# Side-chain replacements in a nanobody against a Kaiserbacteria toxin-antitoxin protein

An arginine in a loop of the target marks this site, and the starting nanobody surrounds it with aromatic and acidic side chains. The target is the cytotoxic translational repressor of a toxin-antitoxin stability system from Candidatus Kaiserbacteria, and the binder is a 125-residue VHH. All structures and binding changes are computed predictions, not laboratory measurements.

Target sequence: MEWTFFFSQQAEKFLAHRHLPDTFAIEPVRRAIQKLMGEVVAVDLRKTSGKWVNCYRVRTGKVRVIFSINFERYHVLIEVVDNRGSVYR

Starting nanobody: QVQLVESGGGVVQPGRSLRLSCAASGSISNIIDMGWYRQAPGKQRELVASIVTSNGNTNYADSVKGRFTISRDNSKNTMYLQMNSLKPEDTAVYYCYAEKLDDDGGYFNSAYDYWGQGTQVTVSS

Predicted structure:
Amino acid sequence: MEWTFFFSQQAEKFLAHRHLPDTFAIEPVRRAIQKLMGEVVAVDLRKTSGKWVNCYRVRTGKVRVIFSINFERYHVLIEVVDNRGSVYR
Amino acid sequence: QVQLVESGGGVVQPGRSLRLSCAASGSISNIIDMGWYRQAPGKQRELVASIVTSNGNTNYADSVKGRFTISRDNSKNTMYLQMNSLKPEDTAVYYCYAEKLDDDGGYFNSAYDYWGQGTQVTVSS
Repeated sequence: MEWTFFFSQQAEKFLAHRHLPDTFAIEPVRRAIQKLMGEVVAVDLRKTSGKWVNCYRVRTGKVRVIFSINFERYHVLIEVVDNRGSVYR
Repeated sequence: QVQLVESGGGVVQPGRSLRLSCAASGSISNIIDMGWYRQAPGKQRELVASIVTSNGNTNYADSVKGRFTISRDNSKNTMYLQMNSLKPEDTAVYYCYAEKLDDDGGYFNSAYDYWGQGTQVTVSS
């Protein structure tokens, strides 16, 4: 099965502004999917809460990715790509 | 906002074929995924087949792989389910769905599912 990735406008803007390819966000999310499906994978993954309830977060370097997964339909919504430890609220 | 109209259900003998159609109208921009669910008496609704609108990628339930084919006619905003080699266990109400994403404020605030009213498929000797 092939996973399809959809990017929010916020996520697309962040990647474009930083000159990062889509694979920058997709690669850690693929590792997160493997872990969620029961594979032993080293990835900084956790469930989110509040505004992002029902989402997951993965971290890669100074960047975090917030996403949701539809396991039945094999698609991923990339909601947020931003800097870890940003002081901006 | 999205209206889905199904057709093509009916009563057929095992081994025969049916073709379901689902015509979409209304606010059809940003539909990312379309497909079919089914629900048999006493069972949970299950995904039968789906198609991603941007790239044509498909997904099938294991129970229908090799027998059912989903396709889409973009010029008519119509989706089809070709059901070959039908079996009694395929008896169910079949529902067309469309998944639409709203991107409000720069995030996917909602993914909305739209559903047809269902069409009965009965496979019986």

Numbering is sequential along each chain and follows no antibody scheme. Initially, binder Tyr37, Tyr97, Glu99 and Asp113 meet the target arginine, Arg73. CDR1 and CDR2 lie against target Met1, Thr4 and Phe6, while CDR3 residues 106 to 108 span the target segments Phe6 to Gln10 and Leu77 to Val80. All replacements are in the binder, and each design is compared with its parent, the best design up to that point.

## Y97R/D113E

The Y97R/D113E design ranks far worse than the starting nanobody. In the parent, Tyr97 rests against target Arg73 and Asp113 forms a salt bridge with it. The variant cannot be placed with confidence, so its contacts are unknown. Repulsion between two arginines is plausible, but the longer acid at 113 may also contribute.

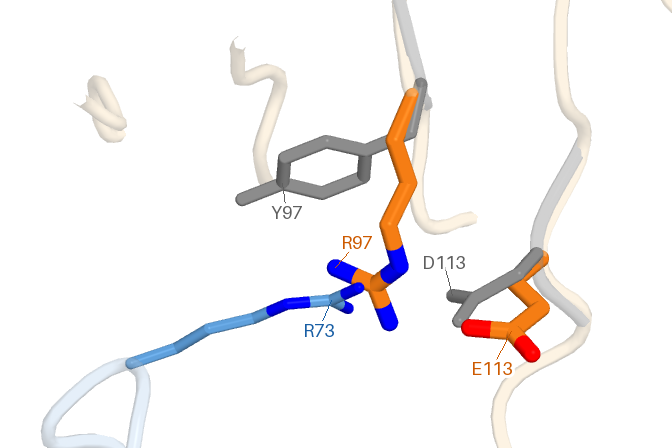
Y97R/D113E laid onto the parent's pose beside target Arg73, with old side chains gray, new ones orange and target residues blue. Dashes in these pictures mark polar contacts in a single prediction; some don't hold up in repeat predictions, and the text doesn't count them.

## D33E/G106H

Computed binding goes down sharply with D33E/G106H, and no reliable pose emerges. The parent's Asp33, in CDR1, only grazes target Arg73 and His75, whereas the Gly106 backbone hydrogen-bonds to target Ser8, Gln9 and Gln10. Such a close approach may leave little room for a histidine, although this pair does not separate the two effects.

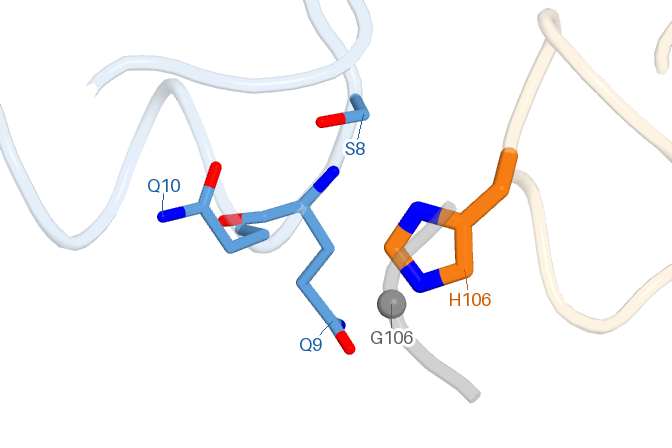
G106H laid onto the parent's pose, with target Ser8, Gln9 and Gln10.

## Y107H/D113H

Y107H/D113H is predicted to be severely damaging. The parent's Tyr107 nestles among target Gln10, Trp52 and Val80, and its Asp113 pairs with target Arg73. The new binding geometry is uncertain. Histidine offers less surface than tyrosine and lacks the negative charge of aspartate, so either CDR3 replacement could be responsible.

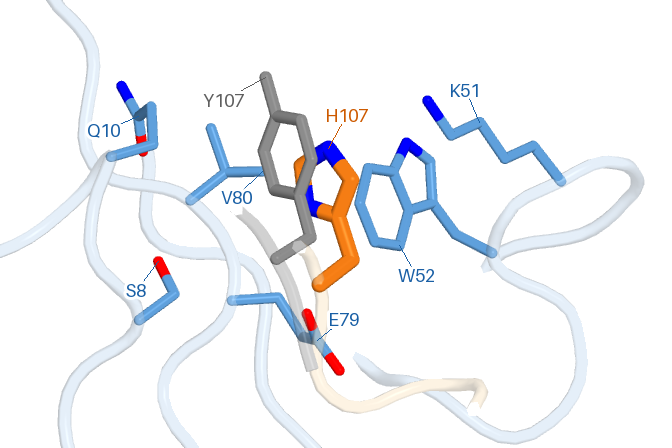
Y107H with target Gln10, Trp52, Val80 and their neighbors.

## D33S/S110G

D33S/S110G is predicted to be beneficial, and this design becomes the parent. Ser33, like the aspartate before it, scarcely reaches target Arg73 and His75. In CDR3, Ser110 has no lasting contact, but Gly110 makes a backbone hydrogen bond to target Glu79. Binder Glu99 also settles against target Arg73. Glycine's flexibility may let the loop approach the target strand, though neither replacement is tested alone.

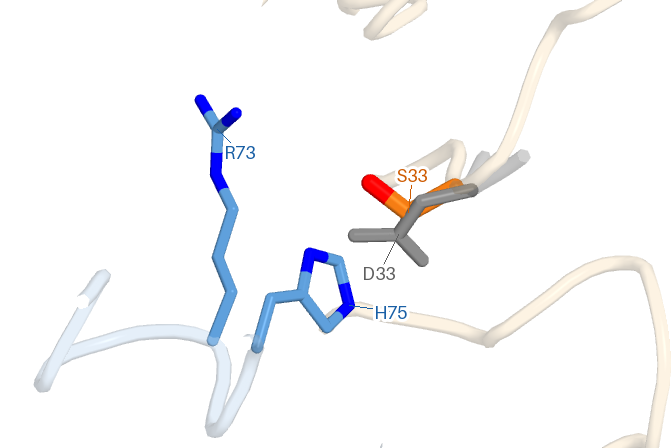
D33S beside target Arg73 and His75.

## Y97V/F108H

With Y97V/F108H, the design ranks far below its parent. There, Tyr97 both touches and hydrogen-bonds to target Arg73, while Phe108 sits among target Phe6, Phe7, Ser8, Leu77 and Glu79. The variant has no dependable pose. Valine probably cannot reach as far as the tyrosine, and histidine is likely too polar for the partly hydrophobic surroundings of 108.

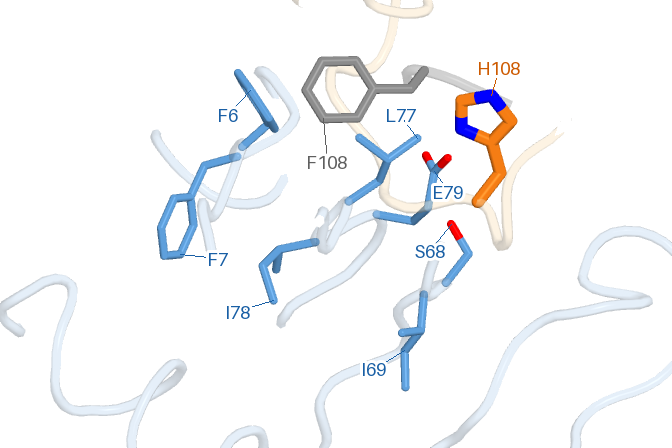
F108H laid onto the parent's pose, with target residues including Phe6, Phe7, Leu77 and Glu79.

## G106H

On its own, G106H is predicted to diminish binding. The backbone hydrogen bonds from Gly106 to target Gln9 and Gln10 give way to a histidine hydrogen bond with target Glu79, and the nanobody shifts. Binder Tyr107 leaves target Gln10 and Trp52 for Leu77 and Glu79, and binder Glu99 loses its packing against Arg73. The original arrangement seems to depend on having no side chain at 106.

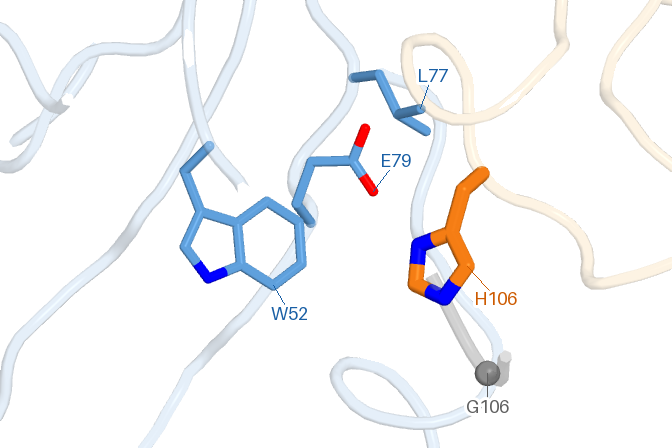
G106H with target Trp52, Leu77 and Glu79, the parent laid onto the new pose.

## V52I

The CDR2 replacement V52I ranks better and is carried forward. Isoleucine keeps valine's contact with target Thr4 and extends to target His75. Binder Ile32 and Glu99 also close against His75, and binder Asn55 gains a hydrogen bond to Thr4. The extra carbon appears to fill space over the target strands and tighten the surrounding fit.

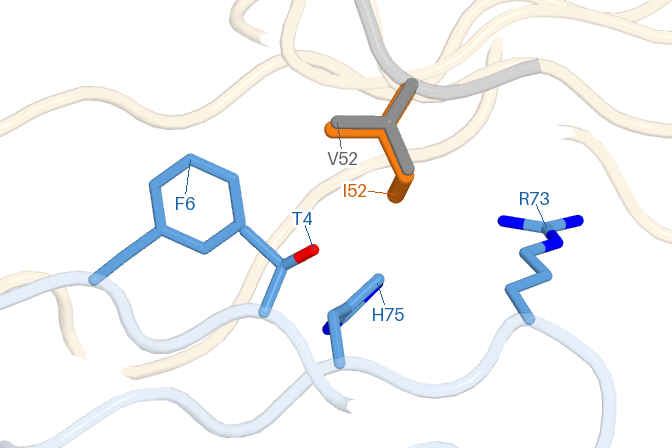
V52I with target Thr4, Phe6, Arg73 and His75.

## S54I/G106H

S54I/G106H is predicted to be strongly deleterious. Ser54 in CDR2 brushes target Thr4 and Phe6, and Ile54 finds no stable partner. His106 again gives up the backbone bonds to target Gln9 and Gln10, meeting target Trp52 and Glu79 in a shifted pose. Despite new contacts elsewhere, binder Ile32, Leu47 and Asn55 lose interactions with target His75, Glu72 and Thr4, respectively. The shift echoes that of G106H alone, leaving the share of Ile54 unclear.

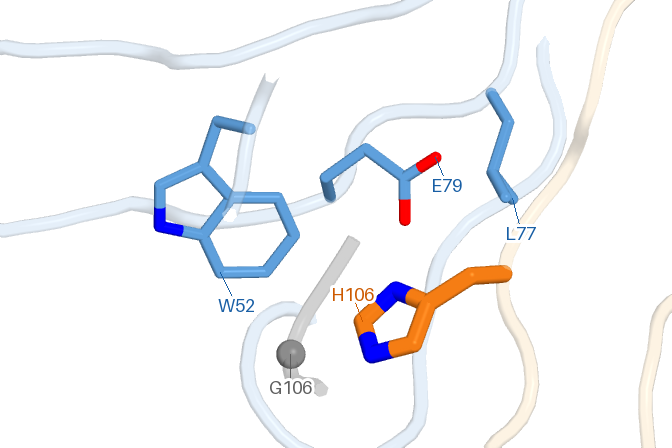
G106H near target Trp52, Leu77 and Glu79, with the parent superimposed on the new pose.

## I32T/S50T

Computed binding falls steeply for I32T/S50T, whose placement on the target is unresolved. In the parent, Ile32 of CDR1 lies against target Phe6 and His75, and Ser50 of CDR2 only skims target Arg73. A smaller, polar threonine at 32 may cover those rings poorly, while an added methyl at 50 could cause crowding.

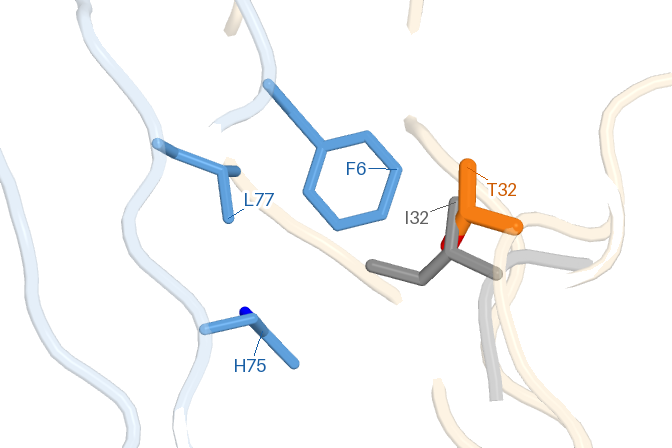
I32T with target Phe6, His75 and Leu77.

## Y97R/G110S

The Y97R/G110S design ranks far worse and yields no trustworthy pose. It removes the tyrosine that leans on and hydrogen-bonds to target Arg73, along with the glycine whose backbone bonds to target Glu79. Like charges may again clash at 97, and restoring serine at 110 may undo the earlier backbone gain.

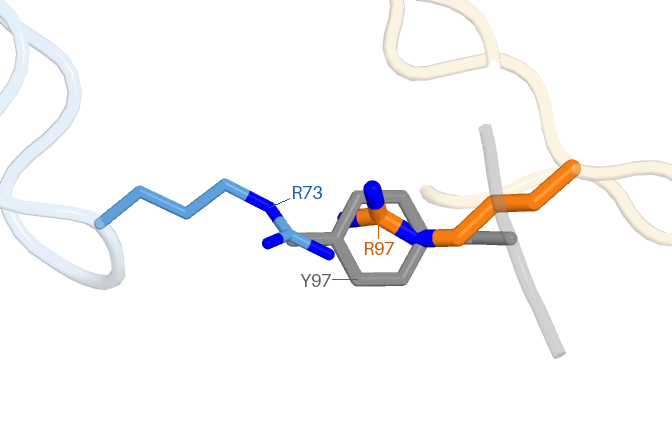
Y97R beside target Arg73.

## Y97F/D102Y

Y97F/D102Y is predicted to boost binding and gives the new parent. Phe97 stays against target Arg73 without the tyrosine's hydrogen bond, suggesting that the ring matters more than the hydroxyl. Position 102 in CDR3 has no persistent target contact before or after, and framework Tyr37 gains packing against target Glu72. These contacts do not reveal which replacement brings the improvement.

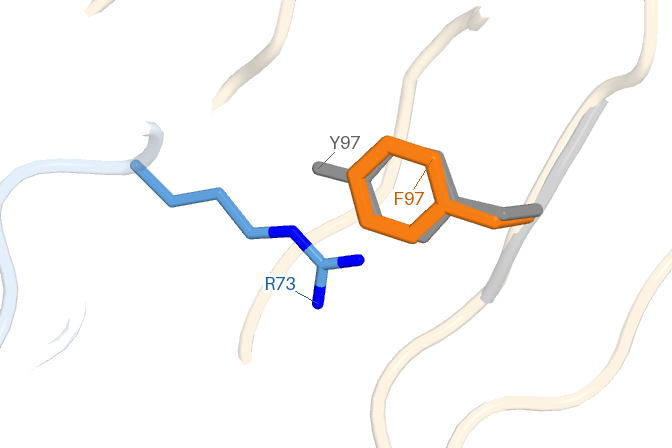
Y97F beside target Arg73.

## G110Y

Computed binding goes down with G110Y. The backbone hydrogen bond to target Glu79 disappears, the new ring finds no steady partner, and binder Tyr37 loses its packing against target Glu72. Since serine at 110 also lacks the bond, it probably requires a backbone shape that glycine adopts more easily.

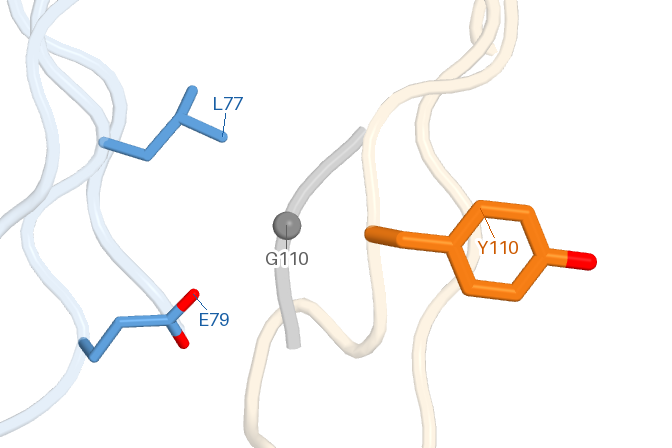
G110Y with target Leu77 and Glu79.

## E99I/F108T

E99I/F108T is predicted to be highly damaging, and the complex cannot be modelled with confidence. Isoleucine can reproduce neither the salt bridge from Glu99 to target Arg73 nor its hydrogen bond to target His75. Threonine lacks the ring that Phe108 sets among target Phe6, Phe7 and Leu77. Either loss could account for the result.

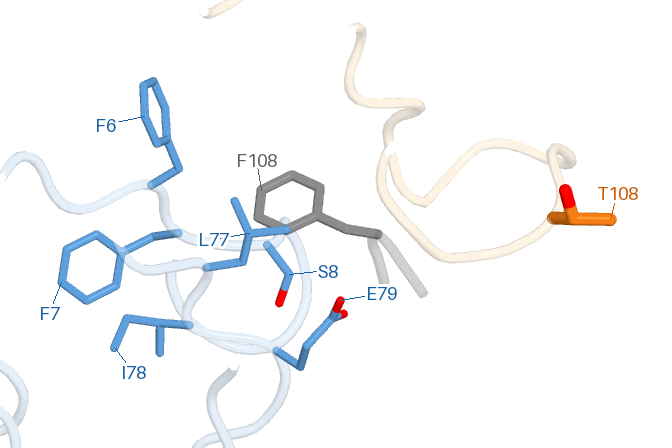
F108T laid onto the parent's pose, with target Phe6 to Ser8 and Leu77 to Glu79.

## D103N/A111M

The CDR3 pair D103N/A111M ranks far worse. Asp103 touches and hydrogen-bonds to target Gln9, whereas Asn103 meets target Ser8 and bonds to the backbone of Phe7 and Gln9. Ala111 hardly reaches target Leu77, but Met111 spreads over target Ile69, His75, Val76 and Leu77. The nanobody moves, and binder Ile32, Leu47 and Ile52 lose contacts, so the local gains seem to cost the wider fit.

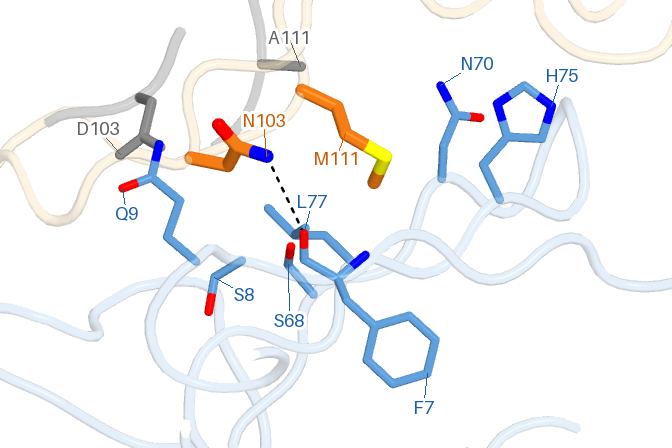
D103N/A111M with target residues including Phe7, Ser8, Gln9, His75 and Leu77.

## N57R

N57R is predicted to be neutral, and the parent is retained. Asn57 in CDR2 makes only glancing contact with target Glu2 and Thr4. Arginine adds a salt bridge to Glu2 and hydrogen bonds to Thr4 and the target Trp3 backbone. The contacts do not explain the unchanged ranking, though the cost of ordering and desolvating a long, charged side chain may offset them.

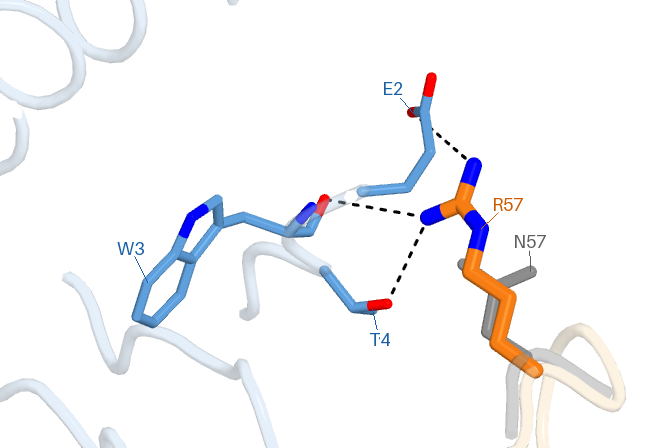
N57R with target Glu2, Trp3 and Thr4.

## E99D/F108Y

For E99D/F108Y, computed binding drops by a wide margin. Asp99 keeps the salt bridge to target Arg73 but loses the hydrogen bond to target His75. Tyr108 retains the phenylalanine's contacts and adds a bond to the target Phe7 backbone. Elsewhere, binder Asn59 gains a hydrogen bond, while Leu47, Ile52 and Asn55 lose interactions. A shorter acid or an extra hydroxyl may strain the fit, even though both changes are conservative.

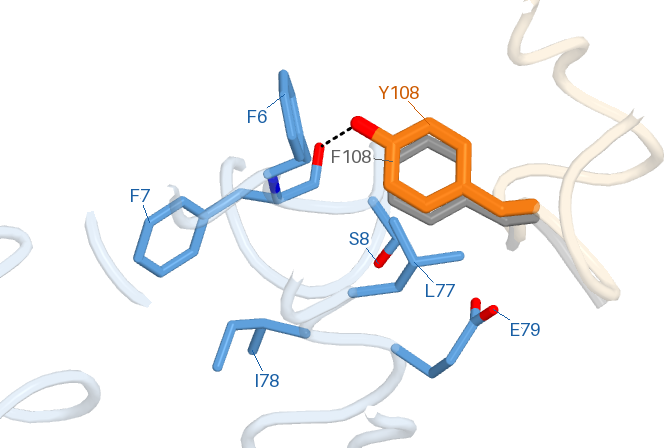
F108Y with target Phe6 to Ser8 and Leu77 to Glu79.

## I52H/D103L

I52H/D103L ranks far below the parent. His52 keeps contact with target Thr4 and His75, adds target Phe6 and bonds to the Arg73 backbone. Leu103, however, loses the aspartate's hold on target Gln9. Binder Gly106 also loses its bond to target Ser8, and binder Leu101 leaves Phe6. A loosened CDR3 may outweigh the added CDR2 contacts, although the two replacements are not separated.

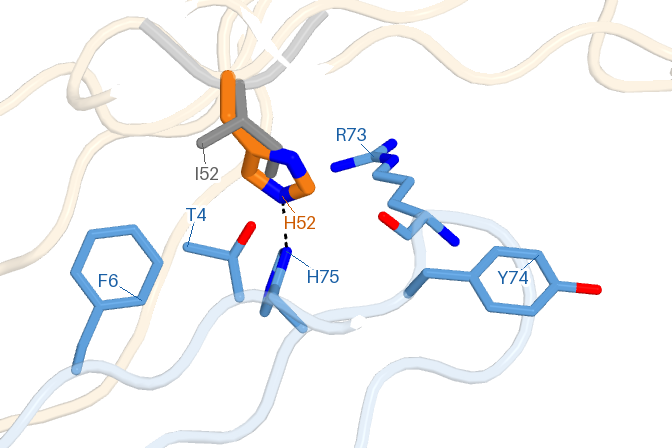
I52H with target Thr4, Phe6, Arg73, Tyr74 and His75.

## N55Y/N59P

The CDR2 pair N55Y/N59P is predicted to be deleterious. Tyr55 forfeits the hydrogen bond to target Thr4. Asn59 touches target Met1 and Tyr74 and bonds to the Glu72 backbone, whereas Pro59 only rests against target Arg73 and Tyr74. New contacts from binder Asn57 to target Met1 and Glu2 apparently do not make up for the two lost amides.

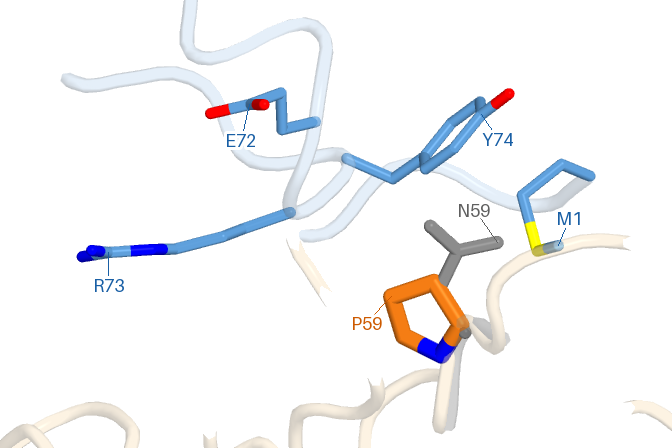
N59P with target Met1, Glu72, Arg73 and Tyr74.

## D33S/V52I/Y97F/D102Y/S110G

The best design overall is the one reached with Y97F/D102Y, which also carries D33S/S110G and V52I. It ranks far better than the starting nanobody, and its interface is predicted with confidence.

Final nanobody: QVQLVESGGGVVQPGRSLRLSCAASGSISNIISMGWYRQAPGKQRELVASIITSNGNTNYADSVKGRFTISRDNSKNTMYLQMNSLKPEDTAVYYCFAEKLYDDGGYFNGAYDYWGQGTQVTVSS

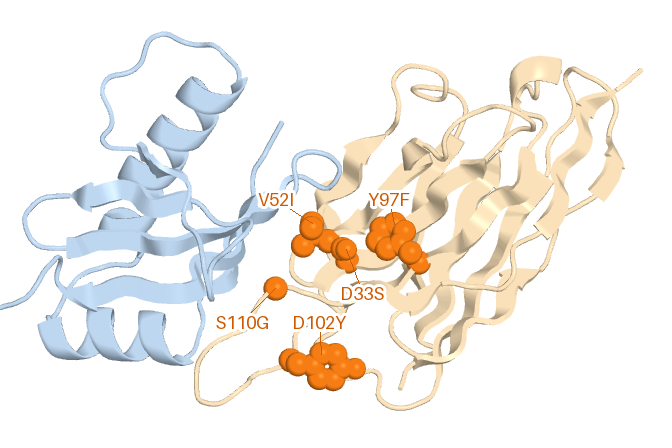
The whole final complex, with the target pale blue, the binder pale orange and side chains that differ from the start as orange spheres.

## What this target wants from a binder

Around target Arg73 and His75, the predictions favor aromatic rings at binder positions 37 and 97, glutamate at 99 and aspartate at 113. Over the target strands they favor hydrophobic side chains: isoleucine at 32 and 52, leucine at 101 and phenylalanine at 108, with Tyr107 against target Trp52 and Val80. Glycines at 106 and 110 appear to let the CDR3 backbone hydrogen-bond to target Ser8 through Gln10 and to Glu79, while binder Asn55, Asn59 and Asp103 supply further hydrogen bonds. Single replacements support the preferences at 52, 106 and 110; the others rest on paired replacements or modelled contacts alone.

The predictions disfavor bulky residues at either glycine, as well as designs that put a positive charge at 97, shorten or remove the acid at 99, or make 108 more polar. Extra local contacts are not enough to raise computed binding, particularly when they displace interactions elsewhere in the interface.